Minibinder variants against Morganellaceae shikimate kinase

A tryptophan stands out in the binding site on shikimate kinase from Morganellaceae, its broad aromatic ring met by two helices of a 71-residue minibinder. All structures and outcomes described here are computed predictions about the interface, and none has been confirmed by experiment.

Target sequence: MNNIYIIGPFGAGKTTLSKLISKKLGKELISLDSIRWSVYEKIGYDLNHVEQLVKKHKFIDLYRYNRKFESELVKKVVQNASNKVVDFGAGHSIIEDDLDFEYIRNQMKEKGTTIFLDKSSHIGVHSFHPEEVFLNNYFLASKCNQKLSDITITVDNKSKLQVLNKALSALKSMEVI

Starting binder: SLEEIFSKLIDKASKVKNPKDLEELRKELIKELGEEEGENTFKQAQDVAKKFGYGKVKIFVGKAFLAALNN

The two are predicted to dock like this:
Amino acid sequence: MNNIYIIGPFGAGKTTLSKLISKKLGKELISLDSIRWSVYEKIGYDLNHVEQLVKKHKFIDLYRYNRKFESELVKKVVQNASNKVVDFGAGHSIIEDDLDFEYIRNQMKEKGTTIFLDKSSHIGVHSFHPEEVFLNNYFLASKCNQKLSDITITVDNKSKLQVLNKALSALKSMEVI
Amino acid sequence: SLEEIFSKLIDKASKVKNPKDLEELRKELIKELGEEEGENTFKQAQDVAKKFGYGKVKIFVGKAFLAALNN
């Protein structure tokens, strides 16, 4: 039941940290990004619908459609993982449905420890289509990562080794390891 | 900008028909997103190609776009 969940924005170094912790602690790594497409297919992901949304640059509609599948993927993993390092893809830790969020949060708090890699982001925040402004404002106002986090590490201007050492030190001080 | 990055990625991803095209996409992903995120995103595209065929590779960009917005 001693899971370690790694969350954070795109480009925060989640996958690097997840691999290093997995190796250091001898825990198996689950990558949500690695299993996504198989799970999506099994639960009815409509490839033709998604292809049309991509062609038409309907990214808000694509976001809304994907959210259903993202939440189900996360629920499945937090329900079943034990003694794992779980590498969240970006967006997997932003859960809009309050019931889903509380369920996922409770499972993660009960079964493990969550490390939030906090990064100042400059990708994609400076130029938006009007519809994307609404979604971007929602993400900026979201507190999901903060509410899930047990350990927050600011990654800006830190090496991979520095981030690892901070993560291990925090886990040790919490007597998780 | 995010929109410029994803317009390039959508255009290149829509042209993927074979493994050589995937390798060219990988180079562009690493260039735009950096080594770690570029390689992770390439694995998404590769998984789509294996699972659904090369003509479906462009669907991976929806997740990458939303991930960047989440960021």

Initially, binder V48, F52 and I59 surround that tryptophan, W37, while binder I10 and F65 rest against target F59. Each variant is made from and compared with the best so far, called the working design.

G62F+L69I is computed to be unfavorable. Binder G62 and L69, in helix 4, only graze the target, at L62/N66 and N136/F139 respectively. The variant cannot be placed reliably. A ring may not fit where glycine sits, but such faint contacts explain little.

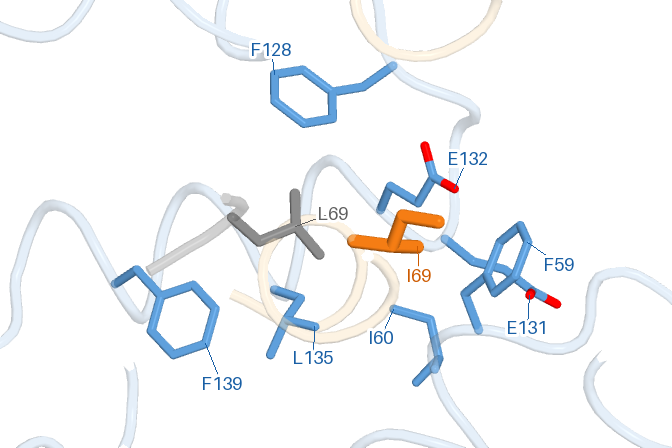
L69I overlaid on the earlier pose near target E132, L135 and F139, with the old side chain gray, the new one orange and target residues blue. Here and below, any dashes link polar atoms that lie close in one sampled model; a bond that most other predictions lack is treated as absent in the text.

K58D+N70M ranks lower, so the starting binder stays. Binder K58 forms a salt bridge with target E51, and binder N70 lies against target G91 and F139. No dependable pose emerges, though an aspartate facing E51 would plausibly turn attraction into repulsion.

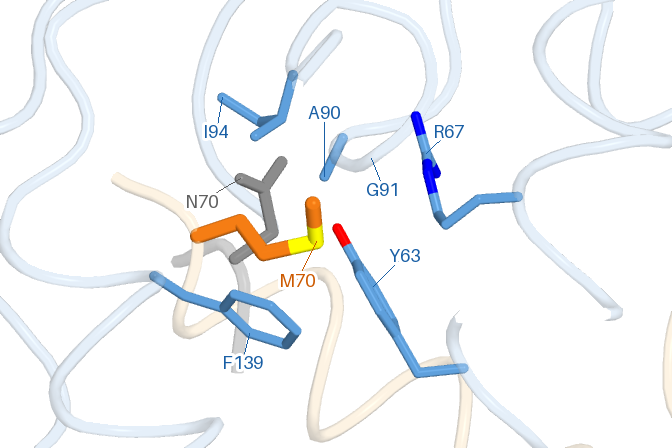
N70M beside target A90, G91, I94 and F139.

With F65Y+L66Q, predicted affinity increases greatly, and this becomes the working design. Binder Y65 keeps the contact with target F59, reaches I60 and hydrogen-bonds to E132. Binder Q66 meets target Y63 as the leucine does. In helix 1, binder E3 and S7 gain hydrogen bonds to target H129 and H57 respectively. Tyrosine seems suited to a hydrophobic patch with an acidic rim, although neither mutation is tested alone.

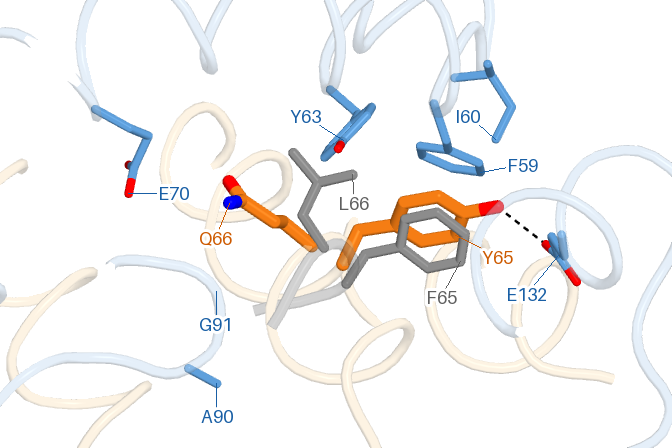
F65Y and L66Q with target F59, I60, Y63 and E132.

E36Y+K63L is predicted to be very harmful. Binder E36, in helix 3, hydrogen-bonds to the backbone of target T15 and T16 and to the T16 side chain. Binder K63 pairs with target E70 and bonds to the A90 backbone. The new contacts are uncertain, but tyrosine probably cannot replace a carboxylate among backbone amides, and a leucine side chain offers no polar bonds.

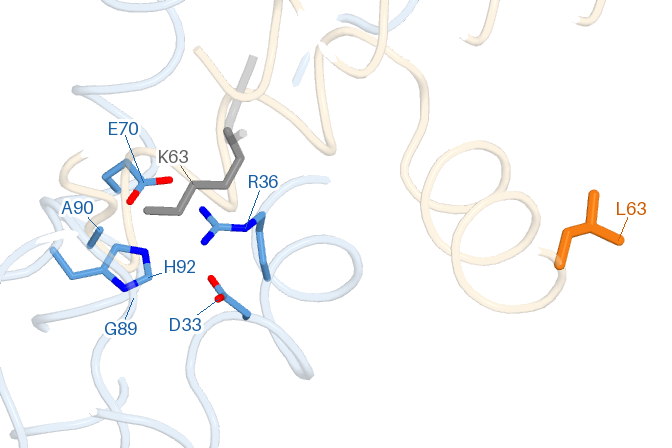
K63L overlaid on the earlier pose near target R36, E70 and A90.

N40L+N71D ranks far lower. Binder N40 hydrogen-bonds to target T15, while the binder's terminal N71 touches target F10 and bonds through its backbone to K119 and H122. The variant has no trustworthy pose. Losing the amide at 40 or adding a charge beside the terminal carboxylate could each contribute.

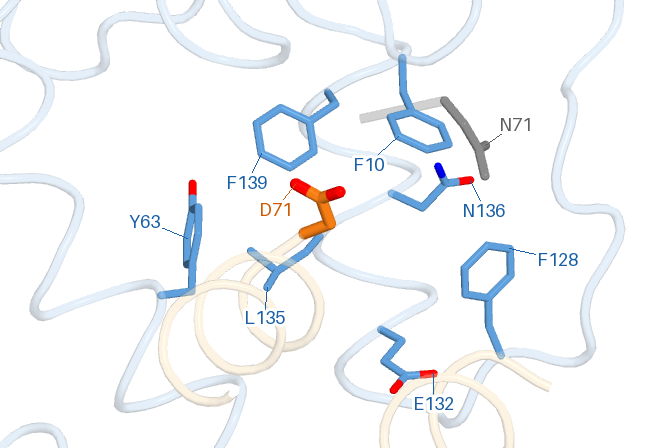
N71D overlaid on the earlier pose near target F10, E132 and N136.

L33G+F52Y is expected to hurt badly. Binder L33 leans on target F10, and binder F52 nestles among target W37, E41 and L47. Glycine may loosen helix 2 as well as remove a contact, and a hydroxyl may crowd position 52, but the prediction is too uncertain to show either.

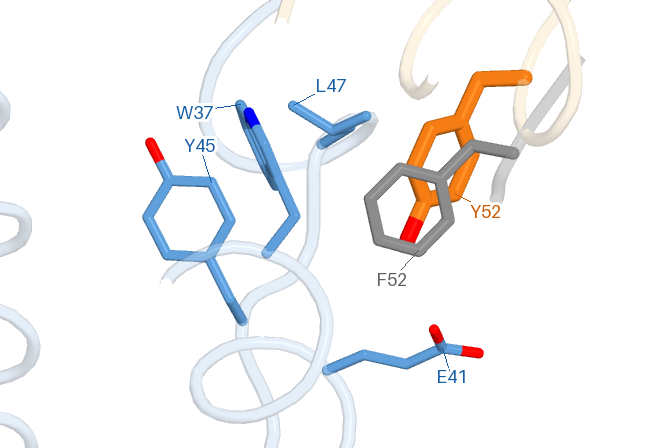
F52Y among target W37, E41, Y45 and L47.

E36L+K43E is computed to be strongly unfavorable, and its binding mode is unresolved. Binder K43 has no lasting partner on the target, so suspicion falls on E36, whose hydrogen bonds to target T15 and T16 leucine cannot make. The charge reversal at 43 may still play a part.

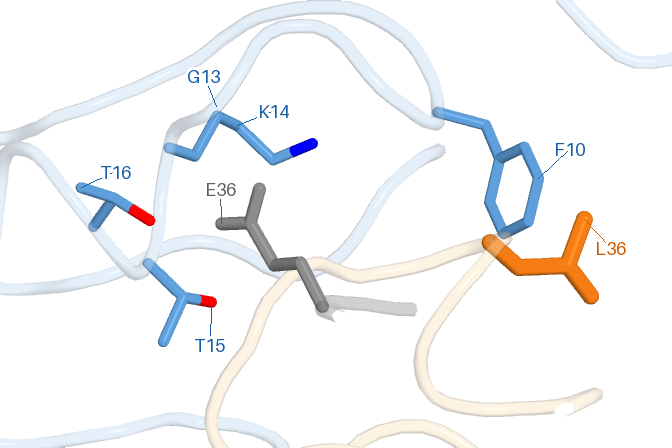
E36L overlaid on the earlier pose beside target G13, K14, T15 and T16.

For V61F+N70V, predicted affinity decreases sharply. Binder V61 touches target F59. Binder N70 sits against target G91 and F139 and shares a backbone-to-backbone hydrogen bond with F10. With no reliable new structure, one can only infer that phenylalanine is too bulky or that branched valine disturbs the tail's shape.

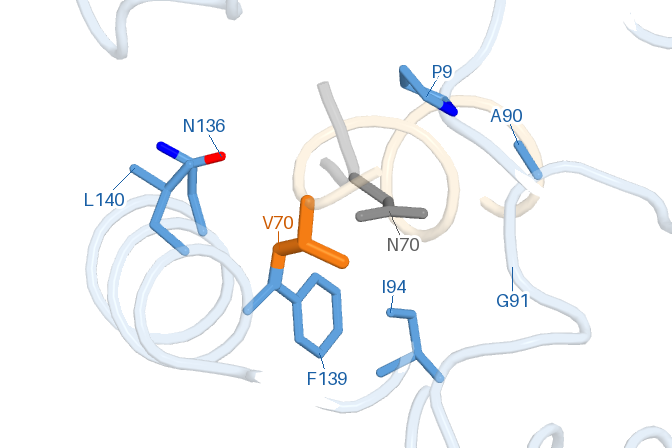
N70V near target P9, G91, N136 and F139.

E36Y+K51M ranks far lower and yields no credible pose. It removes both the carboxylate that binds target T15 and T16 and binder K51's salt bridge with target E41. Replacing E36 now accompanies a large loss alongside three different mutations, which suggests that this glutamate matters.

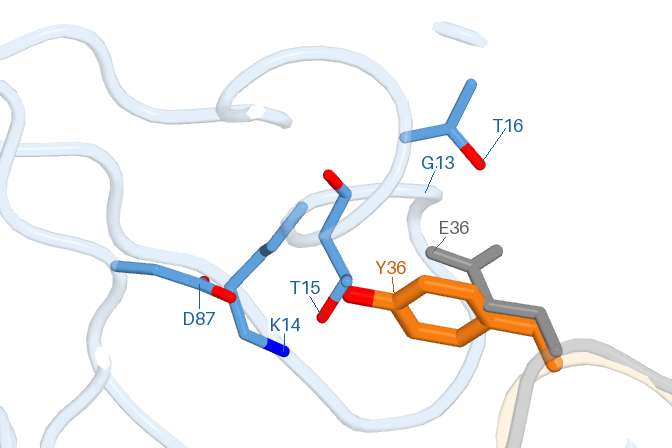
E36Y overlaid on the earlier pose near target K14, T15, T16 and D87.

E3A+F6S is predicted to be highly harmful. Binder E3 touches target F59 and hydrogen-bonds to H129, while binder F6 only brushes F59. Where the variant sits is unclear. Shrinking both side chains may leave this patch poorly covered or weaken helix 1's packing within the binder.

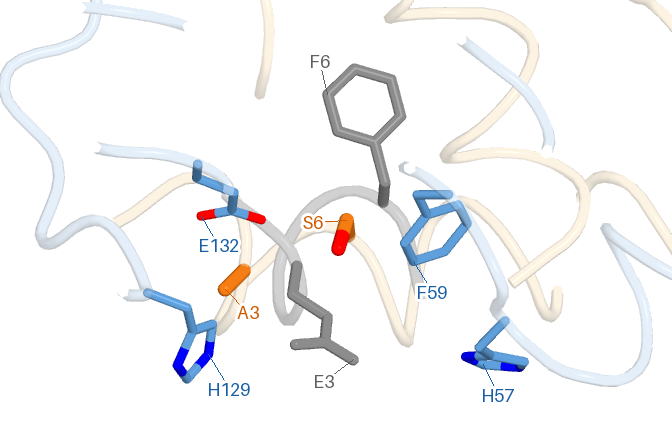
E3A and F6S overlaid on the earlier pose with target H57, F59, H129 and E132.

S7L+K51H is expected to hurt considerably, and it cannot be positioned with confidence. Leucine cannot keep binder S7's hydrogen bond to target H57. Histidine, shorter than lysine and mostly neutral, is probably a poorer neighbor for target E41. Either change could be responsible.

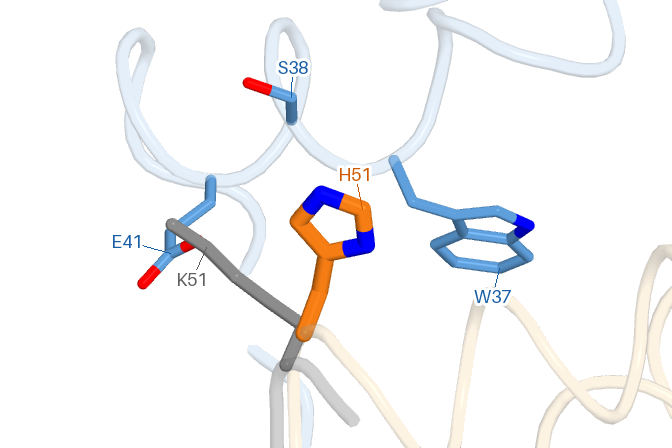
K51H beside target W37, S38 and E41.

With F6R+Y65K, predicted affinity decreases steeply. Binder R6 trades a glancing contact with target F59 for a salt bridge with E132. Binder K65, however, gives up the tyrosine's contacts with target F59, I60 and E132 and merely skims F10. The binder shifts, losing its bonds to target H129 and H57. The new charge pair apparently cannot make up for the aromatic rings, and the working design still carries only F65Y+L66Q.

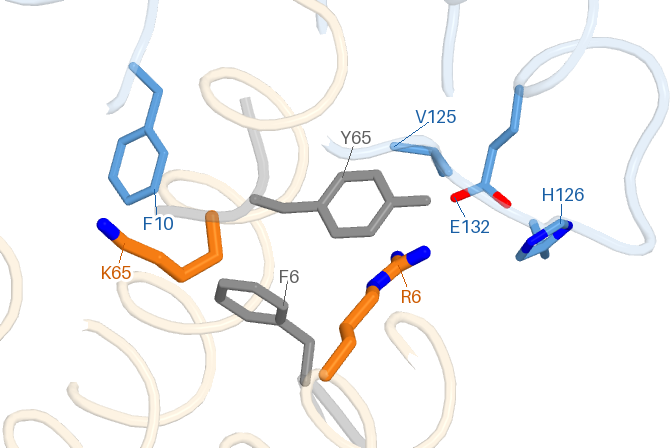
F6R and Y65K near target F10, H126 and E132, with the old binder overlaid on the new pose.

E3Y+K63N is computed to be favorable and is carried forward. Binder Y3 stays against target F59 and H129 and now also contacts E132, including through a backbone hydrogen bond. Binder N63 forfeits the salt bridge with target E70 but lies against R36 and W37 and hydrogen-bonds to Y40. Each mutation removes a like-charge pairing, binder E3 with target E132 and binder K63 with target R36, which may explain the gain. The lost salt bridge alone is therefore unlikely to explain E36Y+K63L.

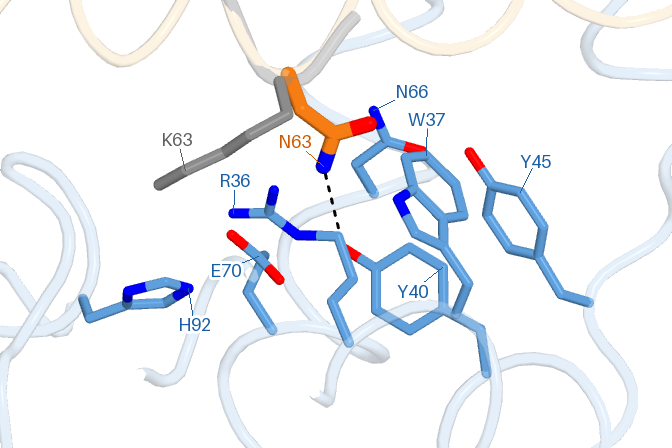
K63N among target R36, W37, Y40 and E70.

Q44E+N71S ranks lower. Binder E44 turns a hydrogen bond with target R36 into a salt bridge and bonds to W37, but it also brings a negative charge next to target D33. Binder S71 keeps the contact with target I123 and adds a backbone bond to H122. Repulsion from D33 may outweigh these gains, which would make neutral glutamine the better fit between opposite charges.

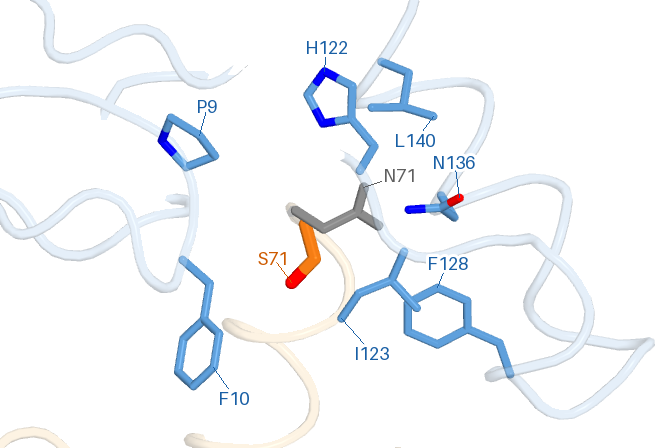
N71S near target F10, H122 and I123.

E37I+N71W is predicted to be severely harmful. Binder I37 still rests on target F10 and G11 but lacks the glutamate's hydrogen bond to the G11 backbone. Binder W71 leaves target I123 for F10, S121 and G124, and binder Q44 loses its bond to target R36. The missing polar bonds may cost more than the tryptophan's new contacts return.

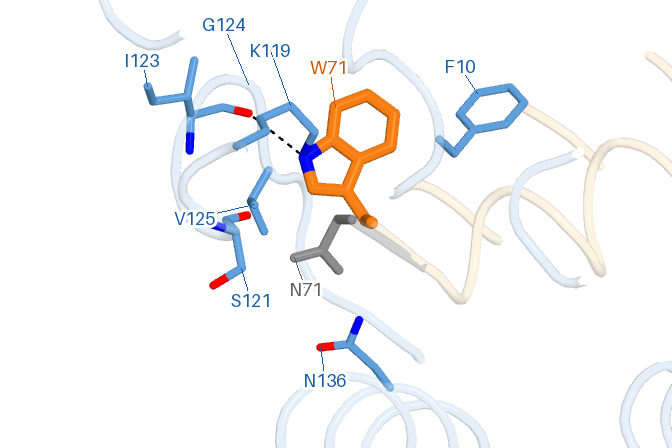
N71W with target F10, S121, I123 and G124.

K51R+F60V ranks higher and becomes the working design. Binder R51 exchanges the salt bridge with target E41 for packing against W37 and S38. Binder V60 settles against W37, which the phenylalanine hardly reaches. Elsewhere, binder Y3 leaves target F59 and takes over H57 from binder S7 and I10. A closer fit around the tryptophan is a likely reason for the gain, though the two mutations cannot be separated.

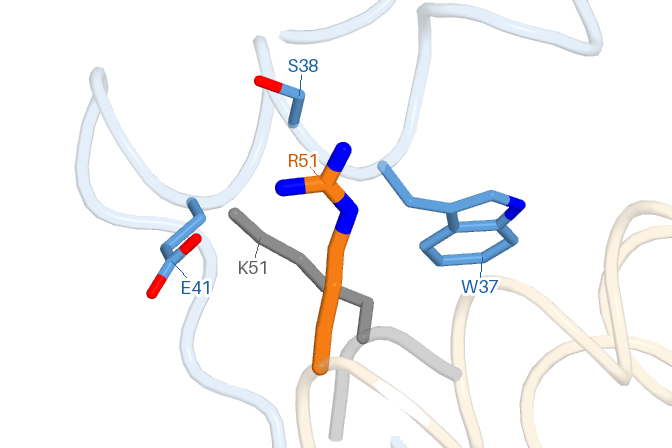
K51R beside target W37, S38 and E41.

The best design overall carries E3Y+K51R+F60V+K63N+F65Y+L66Q. It ranks far higher than the start, and its interface is predicted with confidence.

Final binder: SLYEIFSKLIDKASKVKNPKDLEELRKELIKELGEEEGENTFKQAQDVAKRFGYGKVKIVVGNAYQAALNN

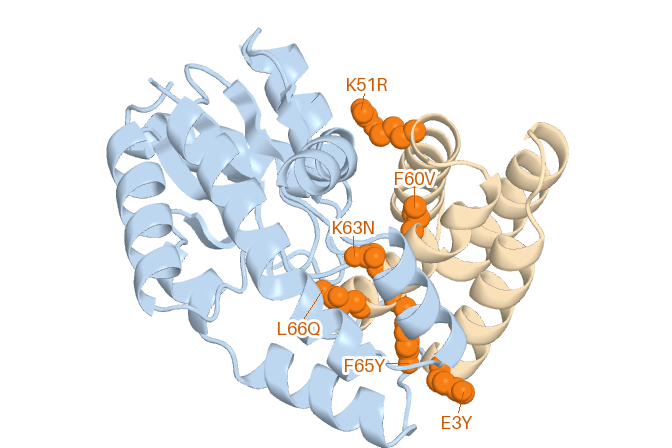
The whole final complex, with the target pale blue, the binder pale orange and side chains that differ from the start as orange spheres.

The predictions favor a binder that encloses target W37 with compact hydrophobic residues at 48, 59 and 60 and arginine at 51, with phenylalanine at 52 against nearby E41 and L47. They favor tyrosines at binder 3 and 65 for the patch formed by target H57, F59, H129 and E132. Glutamates at binder 36 and 37 suit the target backbone from G11 to T16, and lysines at binder 56 and 58 complement target E51. Neutral amides at binder 40, 44, 63 and 66 suit the mixed charges of target D33, R36 and E70, and the best tail keeps its asparagines at 70 and 71.

The predictions disfavor replacing binder E36, putting acids next to target D33, E51 or E132, and stripping hydrophobic side chains from binder 6, 33 or 65. A salt bridge is not by itself a sign of higher predicted affinity. Because all mutations come in pairs, each preference at a single position remains an inference.